# Minibinder mutations against ribosomal RNA large subunit methyltransferase H

A surface that mixes exposed hydrocarbon with charged and polar groups poses a chemical problem: a binder has to cover the greasy parts without leaving the polar ones cut off from both water and hydrogen-bond partners. The site considered here, on ribosomal RNA large subunit methyltransferase H from Epsilonproteobacteria, is such a surface.

Target sequence: MNVINIYSIGKSEKDEFRPIEDHFIKLSSRYAKIAQQEIINREILKRQHRGIVSEIQESYSKVFEKYFKSEEYHIILDPTGKEMTTAKFAKIFLDNPKVNFFIGGAYGFERPFLNRGDLVLSISKFTMGHKIAKVVLLEQIYRALTINHNHPYHK

Starting minibinder, 86 residues: GLLESFLSIVKTLFNKGKDQDNEQLFLGLAKLAKLFAHFAESIVKDEKRKNKIKSLLKEIQDLLKEPKKNLKKIQKVIDDLRKAVN

This is the structural model for those sequences.
Amino acid sequence: MNVINIYSIGKSEKDEFRPIEDHFIKLSSRYAKIAQQEIINREILKRQHRGIVSEIQESYSKVFEKYFKSEEYHIILDPTGKEMTTAKFAKIFLDNPKVNFFIGGAYGFERPFLNRGDLVLSISKFTMGHKIAKVVLLEQIYRALTINHNHPYHK
Amino acid sequence: GLLESFLSIVKTLFNKGKDQDNEQLFLGLAKLAKLFAHFAESIVKDEKRKNKIKSLLKEIQDLLKEPKKNLKKIQKVIDDLRKAVN
Repeated sequence: MNVINIYSIGKSEKDEFRPIEDHFIKLSSRYAKIAQQEIINREILKRQHRGIVSEIQESYSKVFEKYFKSEEYHIILDPTGKEMTTAKFAKIFLDNPKVNFFIGGAYGFERPFLNRGDLVLSISKFTMGHKIAKVVLLEQIYRALTINHNHPYHK
Repeated sequence: GLLESFLSIVKTLFNKGKDQDNEQLFLGLAKLAKLFAHFAESIVKDEKRKNKIKSLLKEIQDLLKEPKKNLKKIQKVIDDLRKAVN
């Protein structure tokens, strides 16, 4: 059974997407324990108010630093990352029992942080709101897990 | 592919919104349909297919203004969208 953590910059909110996120986490629960954590702090809010991109990006890197454990596979979501077939994405979960995903705030990530990841993944070259990107990611994780377990997933 | 992912999410949101009578899921579906239409503009190369997908997604958005009155129509448009994505 895979262990999957999704870390994102943002406030924890109950919105129209939360039930959809929960639905895909529940569907995936036969194959993986999926947890998500939305992270925001005073330093991030302060730097976003000032609007200096490099300082904002550094604040995202700082809150994620403690989750980079050497025995786990780290995937950073970024528009500059690699696009990947569903089959290749599914193989990641076969090869790696513990996977961590990192979703930045509106200002993205600095290069040194991207270099920390085992994979920099692009879902789309278009900027998405982080809520939409998370919903797409969760559906793609479920799809990958069903491929690995030979479960038909239609409609 | 991302088109199939968006289609799957659309189907899931509609079915769950319908089964649970959940307006928040229908609101999410409307926002997703708008995003899907913008995404289709950039990734669908065939002009006829692109325009068909965009038109169907616009129709879903309009029908979702009164989702309970339009459940059958929305299902039909989702079925047509599946054919166009295929």

All structures and binding outcomes here are computed predictions, and none has been checked by experiment. Each round applies one or two mutations to the template, meaning the best design so far.

Round 1. With alanine in place of Ser8 in binder helix 1 and arginine in place of Leu25 in helix 2, predicted binding is about the same as for the starting design. Neither design takes up a reliable position on the target, so there are no contacts to compare. The start remains the template.

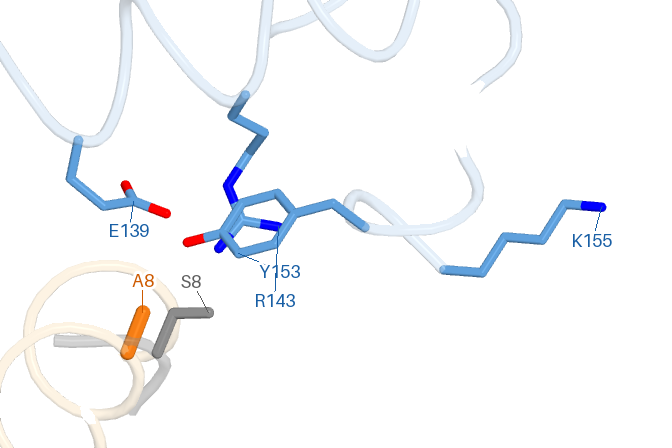
Alanine in place of binder Ser8, with the old side chain gray, the new one orange, and target Glu139, Arg143, Tyr153 and Lys155 blue. Throughout, dashed lines are the polar contacts of just the one model drawn; the text counts only contacts that most of the models share.

Round 2. The variant with lysine in place of Leu13 in helix 1 and phenylalanine in place of Leu27 in helix 2 shows reduced predicted binding. Its placement is as uncertain as the template's, so contacts cannot explain the decline. Both mutations are dropped.

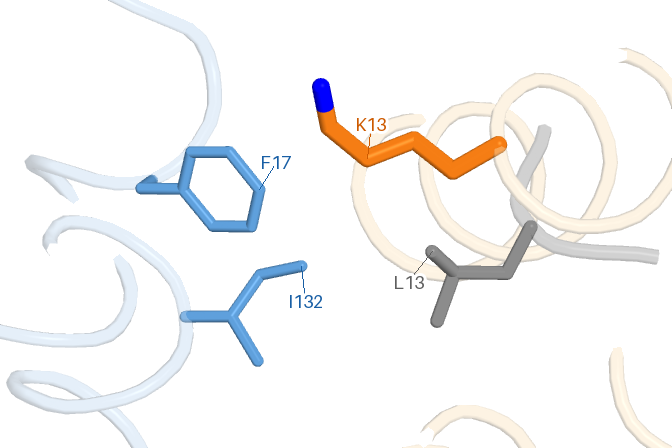
Lysine in place of binder Leu13, with the old binder laid onto the new pose and target Phe17 and Ile132 drawn.

Round 3. In the modelled complex, the variant with histidine in place of Leu2 in helix 1 and leucine in place of Phe39 in helix 2 binds less favorably than the template. Again no dependable arrangement emerges, and the loss cannot be assigned to either mutation. Neither is kept.

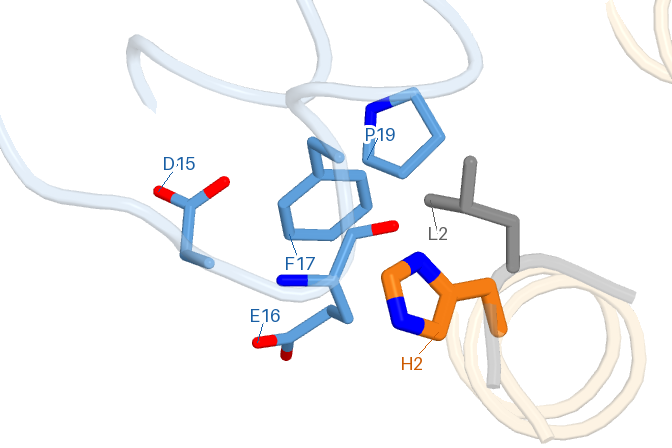
Histidine in place of binder Leu2, with the old binder laid onto the new pose and target Asp15, Glu16, Phe17 and Pro19 drawn.

Round 4. With isoleucine in place of Lys16 in helix 1 and histidine in place of Ser42 in helix 2, predicted binding is stronger than for the template. The binder now settles into a defined position, with Ile16 against target His23 and His42 against target Phe126. A branched hydrocarbon and a flat ring plausibly cover these aromatic side chains better than a charged lysine and a small serine, though their contributions cannot be separated. This variant becomes the template.

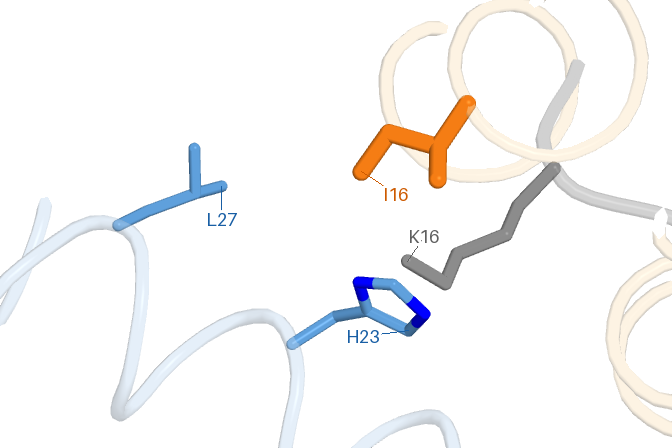
Isoleucine in place of binder Lys16, shown with target His23 and Leu27.

Round 5. The variant with phenylalanine in place of Thr12 in helix 1 shows greatly reduced predicted binding. The threonine rests against target Phe24, whereas with phenylalanine the binder loses its defined position altogether. The likely reading is that this spot has room for a compact side chain and too little for another ring. Thr12 stays.

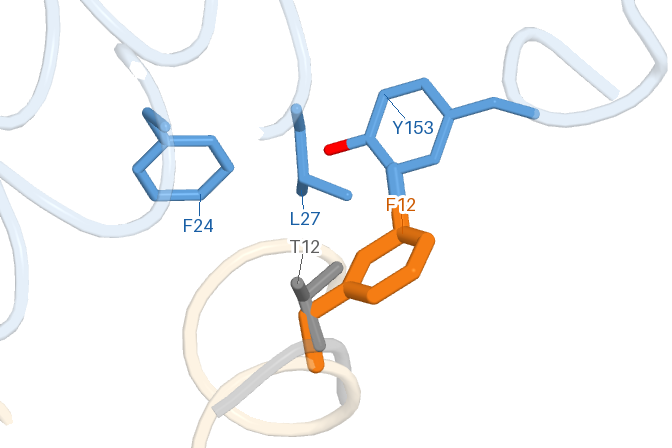
Phenylalanine in place of binder Thr12, shown with target Phe24, Leu27 and Tyr153.

Round 6. In the modelled complex, the variant with serine in place of Thr12 and tyrosine in place of Leu32 in helix 2 binds far less favorably than the template. Before the change, Thr12 meets target Phe24 and Leu32 covers target Phe17 and Ile20; afterward, the binder cannot be placed reliably. Serine gives up a methyl group, and tyrosine may push a hydroxyl into a nonpolar patch. Either could be responsible, and both are discarded.

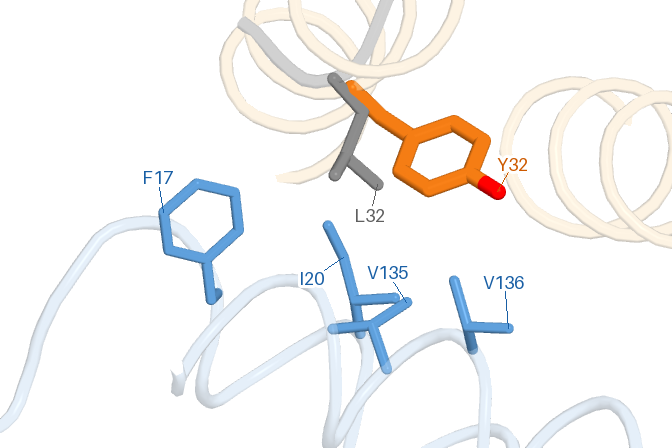
Tyrosine in place of binder Leu32, with the variant laid onto the earlier design's pose and target Phe17, Ile20, Val135 and Val136 drawn.

Round 7. With tryptophan in place of Leu32, predicted binding is about the same as for the template. The indole keeps leucine's contacts with target Phe17 and Ile20 and also reaches Val135, but binder Ile9 loses touch with target Val136, so gain and loss may cancel. Since a large ring fits, bulk at position 32 is unlikely by itself to explain round 6. The template keeps Leu32.

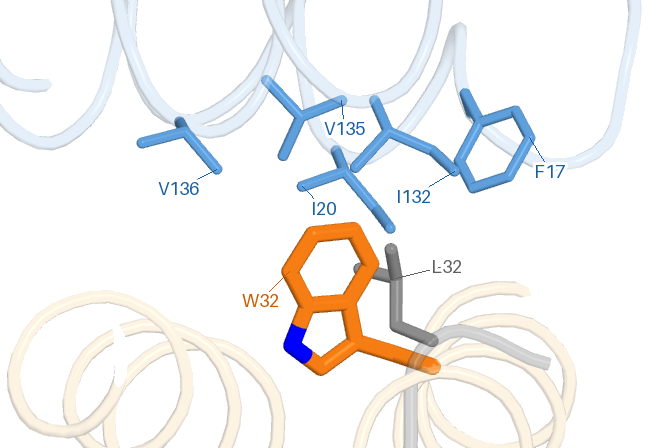
Tryptophan in place of binder Leu32, shown with target Phe17, Ile20, Ile132, Val135 and Val136.

Round 8. The variant with alanine in place of Leu13 in helix 1 shows greatly improved predicted binding. Alanine still touches target Ile20, as leucine does, while binder Leu25 gains contact with that same residue and binder Phe39 with target Thr127. This suggests that leucine is too large here, and that trimming it to a methyl lets helix 2 seat more closely. Ala13 is carried forward.

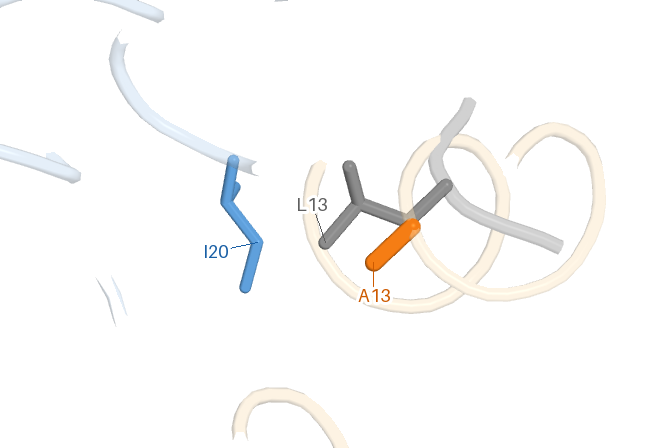
Alanine in place of binder Leu13, shown with target Ile20.

Round 9. In the modelled complex, the variant with alanine in place of Leu25 and threonine in place of Phe39, both in helix 2, binds more favorably than the template. Leu25 lies against target Pro19 and Ile20, while alanine only grazes target Glu16 and Pro19. Phe39 spans target Phe126, Thr127 and Met128, of which threonine retains Phe126. Elsewhere, binder Ile16 gains target Pro19 and Ile20, and binder His38 takes over from Ile43 against target Phe126. The smaller side chains may let their neighbors fit better, but neither can be credited alone. Both join the template.

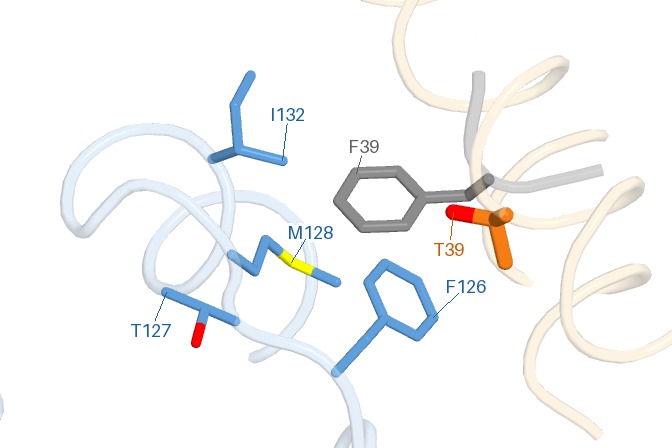
Threonine in place of binder Phe39, shown with target Phe126, Thr127, Met128 and Ile132.

Round 10. With glutamine in place of Thr39, predicted binding is stronger than for the template. Threonine leans on target Phe126, whereas glutamine forms a hydrogen bond to Ser124 in the same target loop. Its longer reach apparently brings an amide to a polar partner, outweighing the lost contact between binder His38 and target Phe126. Gln39 is kept.

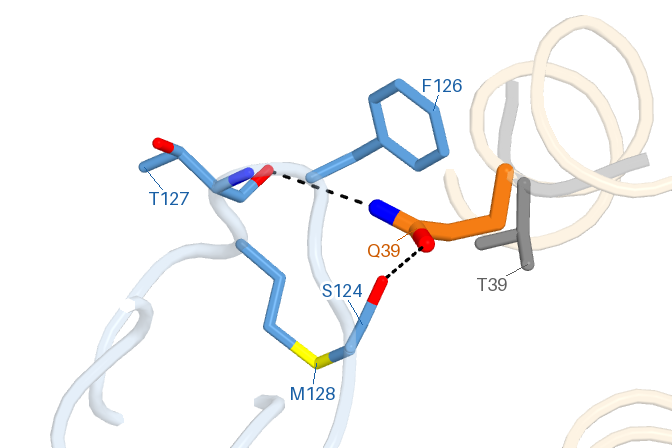
Glutamine in place of binder Thr39, shown with target Ser124, Phe126, Thr127 and Met128.

Round 11. The variant with arginine in place of Leu2 in helix 1 and aspartate in place of Gly28 in helix 2 shows sharply reduced predicted binding. Leu2 skims target Ile123, Ser124, Met128, Val136 and Gln140, while arginine hydrogen-bonds to the backbone of target Ile123. Gly28 hardly meets target Glu16 and Phe17, while aspartate presses against target Phe17 and Ile20. Stripping water from charges in such nonpolar surroundings probably costs more than the new contacts return, though each mutation's share is unknown. The template is unchanged.

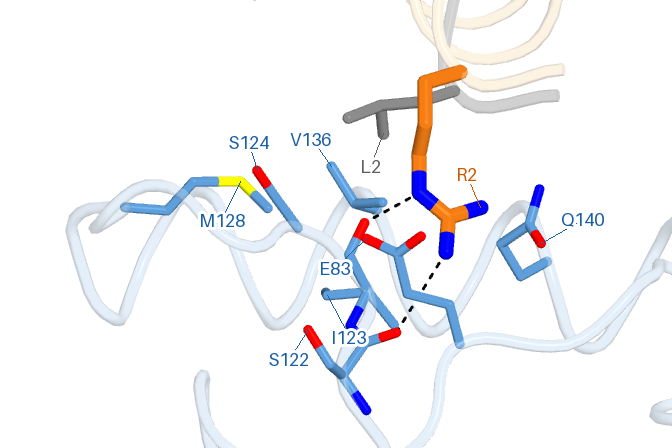
Arginine in place of binder Leu2, shown with target residues including Ile123, Ser124, Met128, Val136 and Gln140.

Round 12. In the modelled complex, the variant with lysine in place of Leu27 in helix 2 binds about as favorably as the template. Both side chains merely brush target Glu16, and lysine makes no salt bridge despite its opposite charge. The position seems too peripheral to matter much, and Leu27 stays.

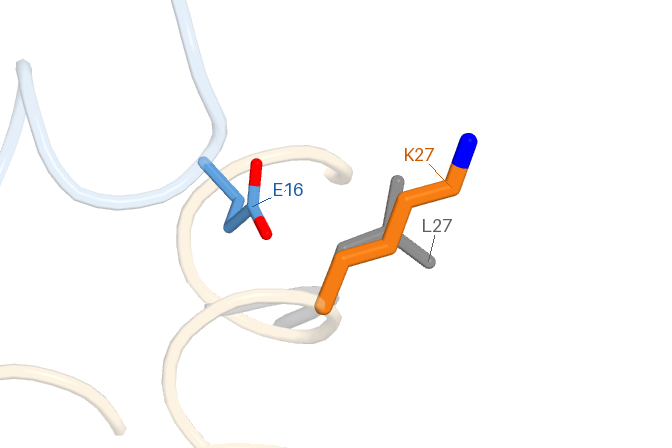
Lysine in place of binder Leu27, shown with target Glu16.

Round 13. With glutamate in place of both Leu35 in helix 2 and Arg82 in helix 4, predicted binding is stronger than for the template. Glu35 keeps leucine's contact with target Ile132 and adds Met128, presumably through its methylene groups. Binder Leu2 and Phe6 also gain target Met128, and binder Leu32 gains target Ile132. Position 82 has no lasting target contact before or after, which makes Glu35 the likelier cause, although an effect of Glu82 on fold or overall charge cannot be excluded. Both are carried forward.

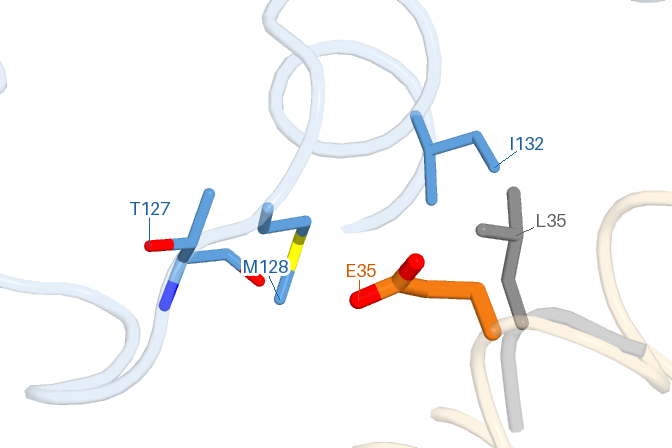
Glutamate in place of binder Leu35, shown with target Thr127, Met128 and Ile132.

Round 14. The variant with tyrosine in place of Ile9 in helix 1 shows greatly reduced predicted binding. Isoleucine nestles among target Phe24, Val135, Val136 and Glu139; tyrosine loses Val135 and adds a hydrogen bond to Glu139. Binder Thr12 gains target Ile20 and binder Ala25 gains target Pro19, but binder Leu2 leaves target Met128, and target Arg143 loses its hydrogen bonds to the binder's Ser8 and Glu4 backbone. The long ring probably levers the start of helix 1 out of position. Ile9 is retained.

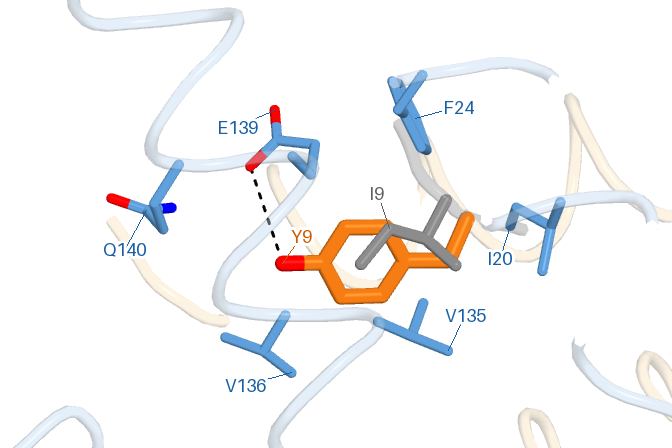
Tyrosine in place of binder Ile9, shown with target Ile20, Phe24, Val135, Val136, Glu139 and Gln140.

Round 15. In the modelled complex, the variant with isoleucine in place of Leu2 binds about as favorably as the template. Leucine touches target Met128, while isoleucine turns to target Ile123 and Ser124, in what appears to be an even trade between similar hydrocarbons. The template keeps Leu2.

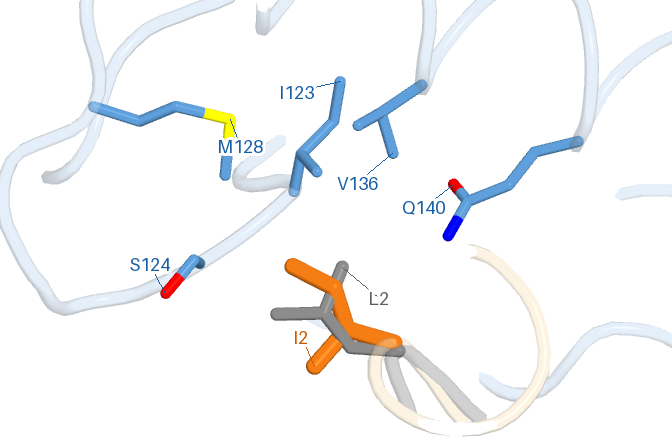
Isoleucine in place of binder Leu2, shown with target Ile123, Ser124, Met128, Val136 and Gln140.

The best design overall comes from round 13. It differs from the start by Ala13, Ile16, Ala25, Glu35, Gln39, His42 and Glu82, and it is predicted to bind far better, with a well-defined interface.

Final sequence: GLLESFLSIVKTAFNIGKDQDNEQAFLGLAKLAKEFAHQAEHIVKDEKRKNKIKSLLKEIQDLLKEPKKNLKKIQKVIDDLEKAVN

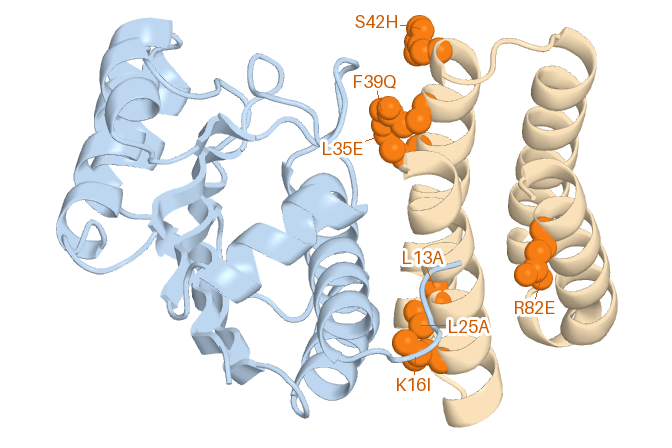
The whole final complex, with the target pale blue, the binder pale orange and the side chains that differ from the start as orange spheres.

For this target, the predictions favor compact side chains on binder helix 1 where it crosses the nonpolar center: Ile9 against target Phe24, Val135 and Val136, Thr12 against target His23 and Phe24, Ala13 against target Ile20, and Ile16 against target Pro19, Ile20 and His23. Earlier in that helix, Leu2 and Phe6 cover target Met128, and small polar groups supply hydrogen bonds: Ser5 to target Glu139 and Gln140, Ser8 to target Arg143 and Tyr153, and the Glu4 backbone to target Arg143.

On helix 2, the favored design has a hydrophobic residue at position 32 over target Phe17, a salt bridge from Lys31 to target Glu16, and Glu35 along target Met128 and Ile132. A long amide at position 39 suits the target loop, bonding to its Ser124 and the backbone of its Phe126 and Thr127, while binder His42 and Ile43 flank target Phe126.

The predictions disfavor aromatic rings at binder positions 9 and 12 and a large side chain at 13. With less certainty, because the mutations come as a pair, they also argue against charges at positions 2 and 28. An added hydrogen bond appears worthwhile only when the surrounding fit survives it.